# Mutating a helical minibinder against the putative nuclease p44

The target is the bacterial putative nuclease p44, possibly just one domain of it: MREKVIERKLRELVKAKGGLALKFTSPGTAGVPDRIVFAPDGQVFFVELKAPGKTMTPRQLKTSMVLEGLGHKVRVIDSMEKVKAFVDEICSA

The starting design is a 93-residue minibinder: MIEAEFEKFAKENKDFVKENLKELLDFATEQGKKTGDWQGVLNWMKNVLPNLEKIAEQLRKKSKILPFHVLLFVVVFKLAIKKFKKIKKKALN

Predicted complex (target, then binder):
């Protein structure tokens, strides 16, 4: 399964629930999460999209650790099942 | 000053801000038309904004570049709220 398919499904499912997924990584930057997701209740989530079998780079991991220490875990989504689970979690209010 | 550094960063990412602003406004307008609850959409944006500001403040002491990325979305939401107030007025008239 390609990352593009996972990205599209994330964007579509979040929108169907009244949230919005936007690109967080700006051109020329490294290590920041791929997506920022705004839940229907206004909460903010960070998502890293990966093709199956791929893992975070050292820069991505460093950023994830900073965010996690502040209570903002970067969600790694590498499957359709994880997309659905994530959307269920953030839109279940 | 940190504000001067952010202003330089925002200028370097002007197209990224513009692109995300367009996506946010398109989403907000679509939600307003679909639901009929234009004020609810505006309220959602106003709920997101302080969450972004909190994350940027938390990151300020922990990272150099990451708070600037979050602050780009603070700018996006501030601009979107200003523009969407006008869109809402036209739609309700």
């Amino acid at each position: 399964m390609r990352e593009k398919v996972i990205e599209r499904k994330l964007r579509e499912l979040v929108k169907a629930k009244g949230g919005l997924a936007l690109k967080f990584t700006s051109p020329g930057t490294a290590g920041v999460p791929d997506r920022i997701v705004f839940a229907p209740d206004g909460q903010v989530f960070f998502v890293e999209l990966k093709a199956p079998g791929k893992t975070m780079t050292p820069r991505q991991l460093k950023t994830s650790m900073v965010l996690e220490g502040l209570g903002h875990k970067v969600r790694v989504i590498d499957s359709m099942e994880k997309v659905k689970a994530f959307v269920d979690e953030i839109c279940s209010a | 000053m940190i504000e001067a550094e952010f202003e330089k960063f925002a200028k370097e990412n002007k197209d990224f801000v513009k692109e995300n602003l367009k996506e946010l406004l398109d989403f907000a307008t679509e939600q307003g038309k679909k639901t009929g609850d234009w004020q609810g959409v505006l309220n959602w944006m106003k709920n997101v904004l302080p969450n972004l500001e909190k994350i940027a403040e938390q990151l300020r002491k922990k990272s150099k570049i990451l708070p600037f990325h979050v602050l780009l979305f603070v700018v996006v939401f501030k601009l979107a709220i200003k523009k969407f107030k006008k869109i809402k007025k036209k739609a309700l008239n």

All structures and binding effects here are computed, not measured.

Three binder helices meet the target. Helix 1 runs along the target's Leu20–Lys23 strand and its flanking loops. Helix 2 lays Trp44, Val48, Leu52, Ile55 and Leu59 across a hydrophobic surface that includes target Phe38, Val44, Phe46 and Leu67. Helix 3 gathers around target Phe24. All mutations are in the binder, each mutant being built on and compared with the best design so far.

## 1. Leu52 to His, Gln58 to Asn, Lys62 to Gly

Leu52 rests on target Phe38 and Val44. Gln58 and the loop residue Lys62 touch target Leu70, and Gln58 hydrogen-bonds to target His72. The modelled interaction gets weaker. Histidine and glycine find no steady partner and asparagine only grazes target Leu70, suggesting a general loss of packing.

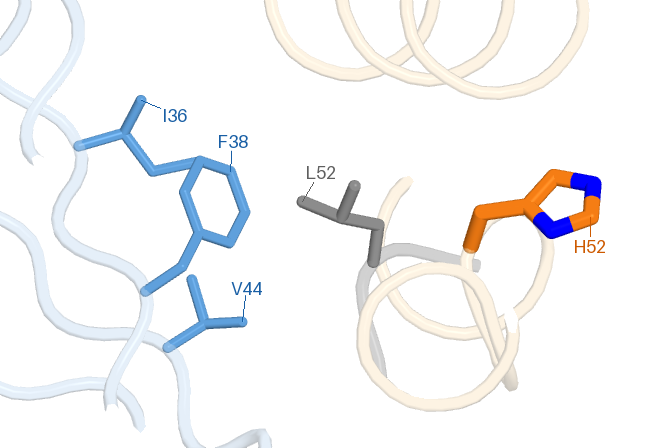
Leu52 to His beside target Ile36, Phe38 and Val44, with the old side chain gray, the new one orange and target residues blue. Here and below, any dashes link polar atoms that lie close in one sampled model; the text follows the consensus of the predictions, so the two can differ.

## 2. Phe16 to Asn, Asn47 to His, His69 to Glu

Phe16 in helix 1 covers target Lys23 through Ser26, Asn47 in helix 2 brushes target Asp41 and Gly42, and His69 in helix 3 meets target Phe24, Thr29 and Val32. Computed binding hardly moves. New hydrogen bonds, including those from Glu69 to target Ser26 and Thr29, may offset the lost aromatic packing.

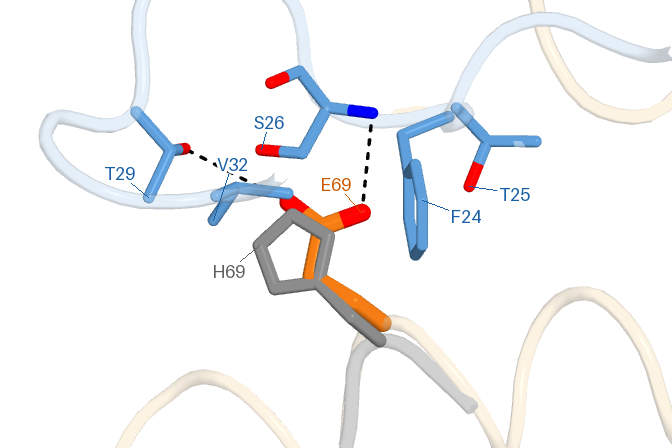
His69 to Glu, with target Phe24, Ser26, Thr29 and Val32.

## 3. Asn13 to Asp, Ile55 to Phe

Asn13 in helix 1 hydrogen-bonds to target Ser26, while Ile55 nestles against target Val44, Phe46 and His72. The result is a predicted loss. Aspartate drops the hydrogen bond, and the ring leaves target Val44 for Leu67 and Leu70. It may crowd binder Gln58 and Leu59, which both lose contacts.

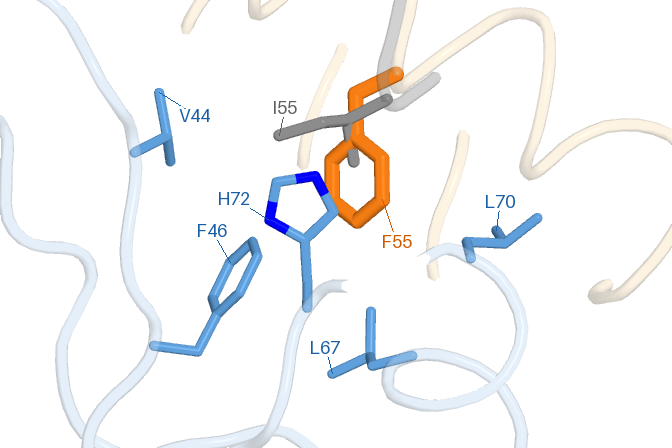
Ile55 to Phe among target Val44, Phe46, Leu67, Leu70 and His72.

## 4. Asn47 to Gln, Leu66 to Met

Asn47 scarcely reaches the target, whereas Leu66 in helix 3 contacts target Phe24, Val32, Thr63 and Leu67. Predicted binding stays about level. Glutamine remains peripheral, and methionine, similarly hydrophobic, keeps leucine's partners while adding target Pro33.

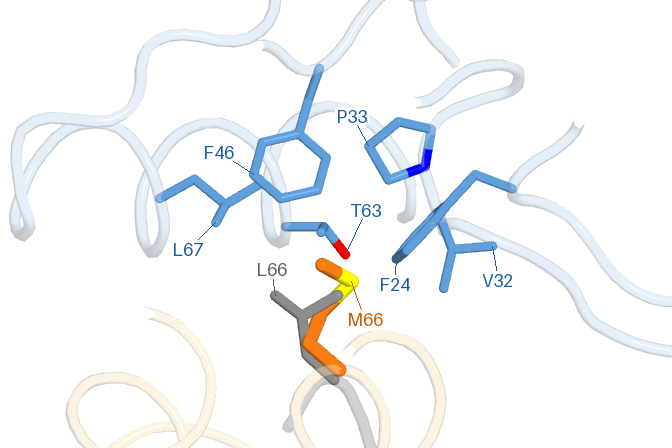
Leu66 to Met, with target Phe24, Val32, Pro33, Thr63 and Leu67.

## 5. Asn13 to Gln, Gln58 to His, Phe73 to Ser

Asn13 and Gln58 hydrogen-bond to target Ser26 and His72 respectively, and Phe73 in helix 3 lies against target Leu22, Phe24 and Ile36. The modelled interaction is essentially unchanged. Serine makes little contact, but binder Gln13 and Asn20 gain hydrogen bonds to the target backbone, perhaps compensating for the missing ring.

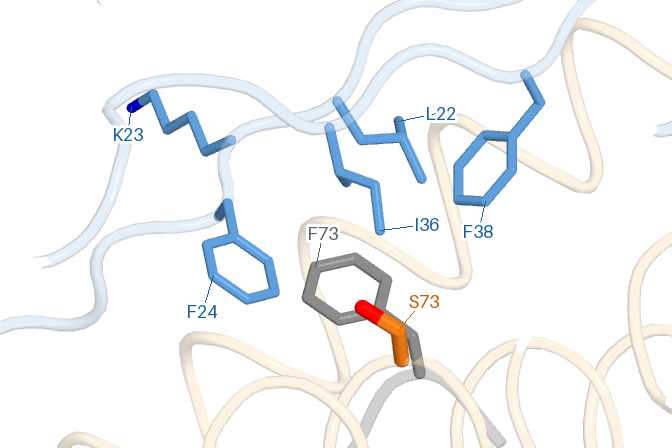
Phe73 to Ser, facing target Leu22, Phe24 and Ile36.

## 6. Phe27 to Leu, Lys62 to Ile, Leu66 to Val

Phe27 in helix 1 covers target Lys15, Gly19 and Leu20, Lys62 leans on target Leu70, and Leu66 reaches from target Phe24 to Leu67. Computed binding goes down. Although isoleucine adds target Val66, leucine loses target Gly19 and valine only skims its site, so the smaller side chains plausibly leave gaps.

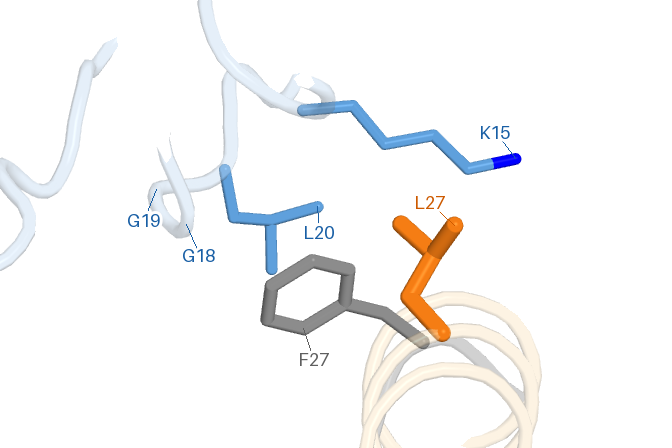
Phe27 to Leu near target Lys15, Gly19 and Leu20.

## 7. Ile55 to Val, Val70 to Phe

Ile55 touches target Val44, Phe46 and His72, and Val70 in helix 3 touches target Phe24. This pair brings a predicted loss. The new ring extends to target Phe46 and Leu67, but Val55 keeps only target His72 and binder Leu52 slips off target Val44. Looser packing under helix 2 may be responsible.

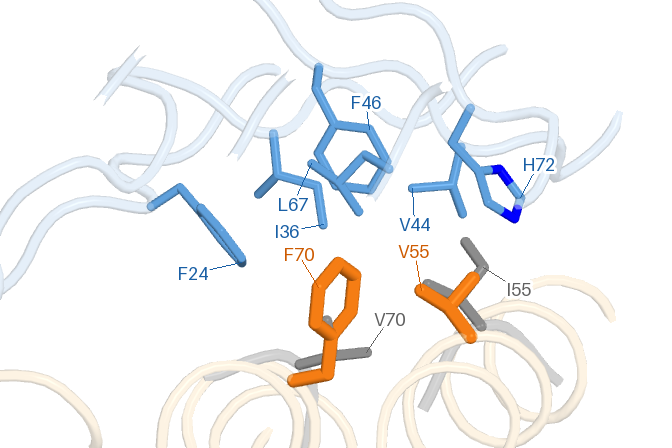
Val70 to Phe and Ile55 to Val, with target Phe24, Val44, Phe46, Leu67 and His72.

## 8. Phe27 to Trp, Leu66 to Met

Phe27 sits over target Lys15, Gly19 and Leu20, and Leu66 beside target Val32 and Thr63. There is no clear predicted change. Tryptophan hydrogen-bonds to the backbone of target Gly19 but leaves target Lys15, apparently an even trade. Methionine again keeps leucine's partners, adding target Pro33 and Phe46.

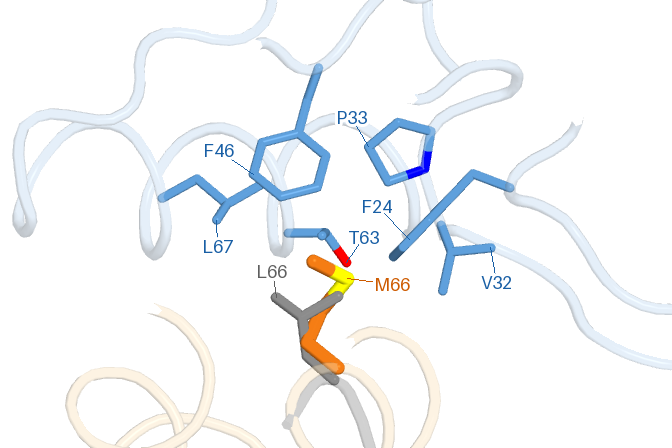
Leu66 to Met amid target Phe24, Val32, Pro33 and Phe46.

## 9. Phe27 to Lys, Val48 to Leu, Phe77 to Tyr

Phe27 helps cover target Leu20, while Val48 and helix 3's Phe77 both touch target Phe38. Computed binding drops sharply. Leucine keeps valine's partners, but lysine shifts toward target Gly18 and tyrosine trades target Phe38 for Leu20. Binder Trp44, Leu52 and Ile55 also lose contacts, suggesting a broadly disturbed hydrophobic face.

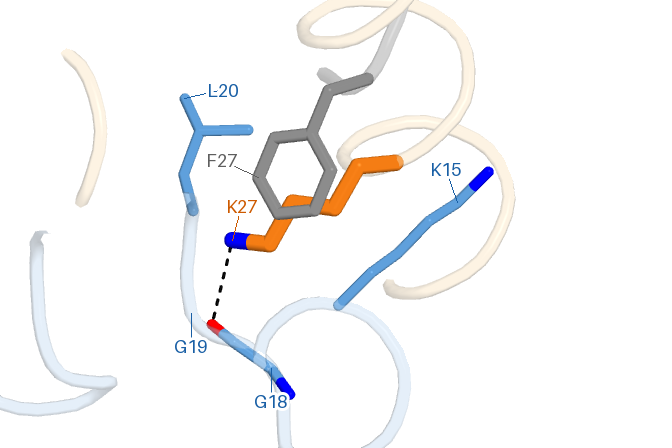
Phe27 to Lys, with target Gly18, Gly19 and Leu20.

## 10. Phe27 to Tyr, Ile55 to Thr

Phe27 lies across target Gly19 and its neighbours, and Ile55 against target Val44, Phe46 and His72. The modelled interaction weakens. Tyrosine preserves the ring's packing and adds backbone hydrogen bonds. Suspicion therefore falls on the smaller, polar threonine, which hydrogen-bonds to target His72 but gives up target Val44.

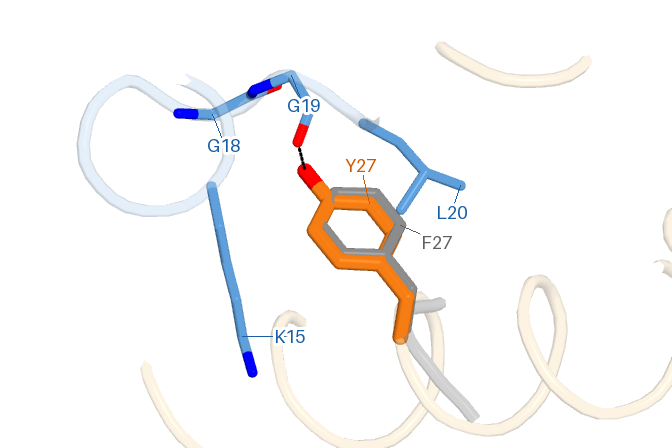
Phe27 to Tyr beside target Lys15, Gly18, Gly19 and Leu20.

## 11. Phe16 to His, Leu24 to Phe, Asn47 to Gln

Phe16 spans target Lys23 through Ser26, Leu24 in helix 1 meets target Leu20, and Asn47 grazes target Asp41. Predicted binding holds steady. Histidine and glutamine hydrogen-bond to the backbones of target Phe24 and Asp41 respectively, and the new phenylalanine stays on target Leu20. Polar contacts seem to balance reduced packing at position 16.

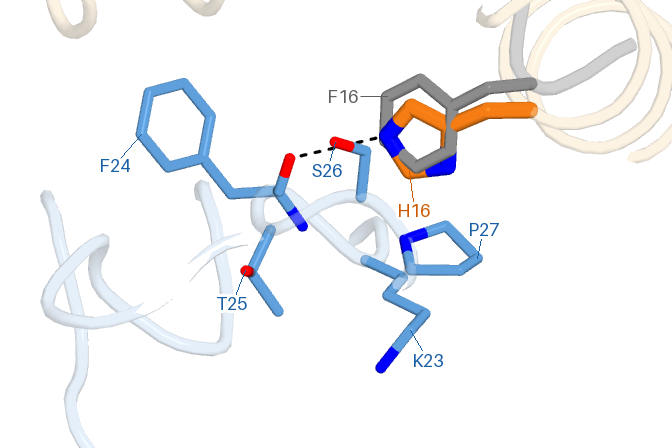
Phe16 to His along target Lys23 through Pro27.

## 12. Glu19 to Gln, Phe73 to Gln

Glu19 in helix 1 has no steady partner, and Phe73 contacts target Leu22, Phe24 and Ile36. Computed binding goes up, and both mutations are carried forward. Gln73 still touches target Phe24 and Ile36, and both it and binder Asn20 now hydrogen-bond to the backbone of target Lys23.

Glutamine probably suits this site because it is long enough to pack while its amide satisfies the strand's backbone. Gln19 only brushes target Lys23, though its contribution cannot be separated.

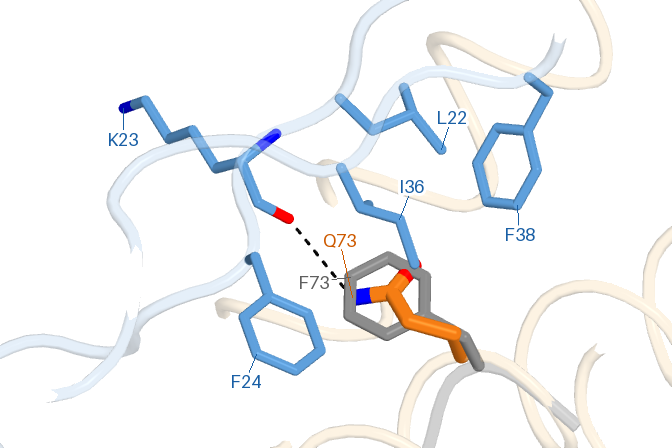
Phe73 to Gln, with target Leu22, Lys23, Phe24 and Ile36.

## 13. Gln58 to Glu, Asn93 to Gln

Gln58 touches target Leu70 and hydrogen-bonds to target His72, while the terminal Asn93 makes no lasting contact. Neither gain nor loss is predicted. Glutamate, nearly the same shape as glutamine, reproduces its interactions, and residue 93 stays free.

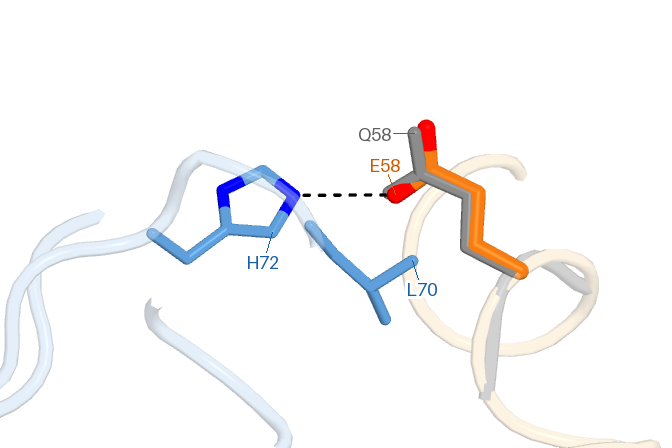
Gln58 to Glu next to target Leu70 and His72.

## 14. Leu24 to Arg, Gln73 to Lys

Leu24 rests on target Leu20, and Gln73 bonds to the backbone of target Lys23 beside target Phe24 and Ile36. The modelled interaction gets much weaker. The binder can no longer be placed reliably, so contacts cannot explain the result. Burying positive charges against hydrophobic residues is one plausible cause.

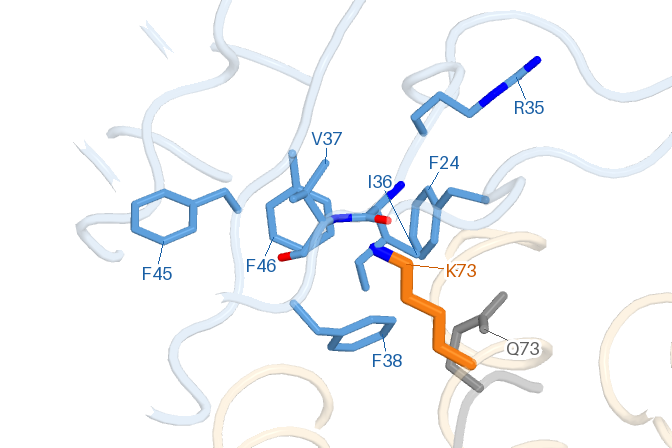
Gln73 to Lys, laid onto the earlier design's pose, with target Phe24, Ile36, Phe38 and Phe46.

## 15. Phe9 to Ser, Phe16 to Leu, Lys62 to Leu

Phe9 in helix 1 skims target Ser26, Phe16 covers target Lys23 through Ser26, and Lys62 meets target Leu70. Computed binding is much the same. Serine has no steady contact, Leu16 keeps only target Lys23, and binder Gln58 and Gln73 lose hydrogen bonds. Added packing between Leu62 and target Val66 may compensate.

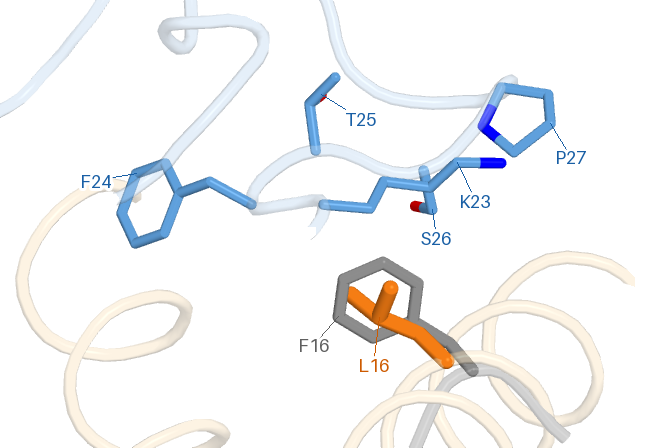
Phe16 to Leu beside target Lys23 through Pro27.

## 16. Ile55 to Thr, Lys62 to Tyr, Ile65 to Tyr

Ile55 sits on target Val44, Phe46 and His72, Lys62 touches target Leu70, and Ile65 in helix 3 grazes target Val32. A predicted loss follows. Tyr62 adds target Val66 and Tyr65 finds no steady partner. Threonine again lets go of target Val44, which seems the likeliest cost.

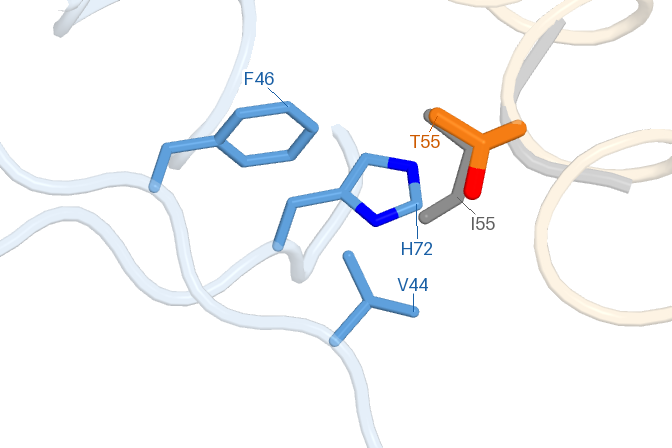
Ile55 to Thr, with target Val44, Phe46 and His72.

## 17. Asn47 to Lys, Ile65 to Thr, Pro67 to Phe

In the best design so far, Asn47 and helix 3's Pro67 lack steady target contacts, and Ile65 just reaches target Val32. The modelled interaction gets stronger, and all three mutations are kept. Lys47 lies against target Asp41, where its charge may help, while Thr65 makes only glancing contact and Phe67 nothing steady.

Binder His69 gains contacts with target Ser26 but loses a hydrogen bond to target Thr29. Replacing proline may let helix 3 settle differently, though the contacts do not single out a cause.

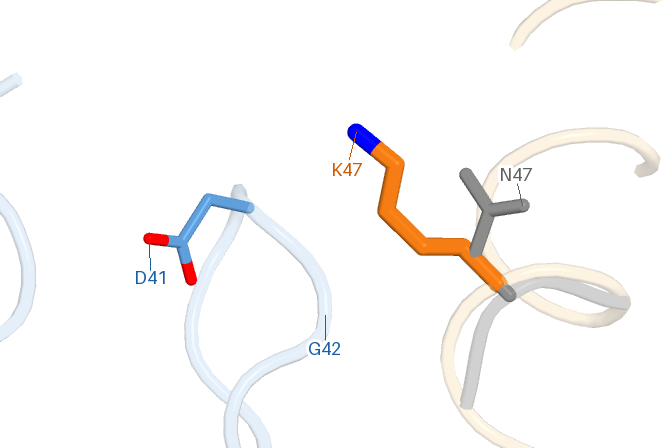
Asn47 to Lys near target Asp41 and Gly42.

## 18. Phe16 to Asp, Glu30 to Asp, Ile55 to Ser

Phe16 now spans target Lys23 through Pro27, Glu30 in helix 1 forms a salt bridge with target Lys15, and Ile55 contacts target Val44, Phe46 and His72. Computed binding falls. Asp30 keeps the salt bridge and Asp16 makes another with target Lys23, but serine offers only a hydrogen bond to target His72. Lost packing probably outweighs the polar additions.

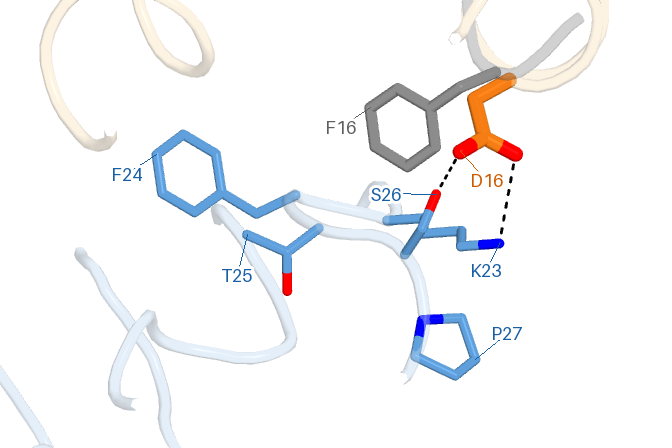
Phe16 to Asp, with target Lys23 through Pro27.

## What this target wants from a binder

The best design overall is mutant 17, a large predicted gain over the start with a confidently modelled interface. It carries Glu19 to Gln, Asn47 to Lys, Ile65 to Thr, Pro67 to Phe and Phe73 to Gln.

Its sequence is: MIEAEFEKFAKENKDFVKQNLKELLDFATEQGKKTGDWQGVLNWMKKVLPNLEKIAEQLRKKSKTLFFHVLLQVVVFKLAIKKFKKIKKKALN

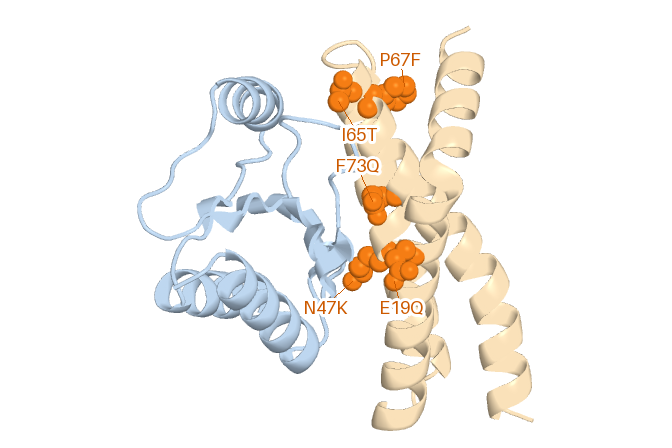
The whole final complex, with the target pale blue, the binder pale orange and side chains that differ from the start as orange spheres.

The predictions favor a hydrophobic face on helix 2, with binder Trp44, Val48, Leu52, Ile55 and Leu59 covering target Phe38, Val44, Phe46 and Leu67. Isoleucine looks especially well matched at 55: every mutant replacing it loses that residue's contact with target Val44 and is predicted to bind more weakly, although other mutations always come along. Binder position 27 appears to prefer an aromatic ring, and 66 a leucine or methionine.

Polar side chains are favored where they can reach target backbone or charge, as with binder Asn20 and Gln73 at target Lys23, and binder Lys47 beside target Asp41. The predicted gains belong to groups, Gln73 with Gln19 and Lys47 with Thr65 and Phe67, so these are best kept together. Binder positions 16 and 58 tolerate some variety.

The predictions argue against shrinking the central hydrophobic residues or trading their packing for hydrogen bonds. They also discourage positive charges at binder positions 24, 27 and 73, which feature in the largest computed losses.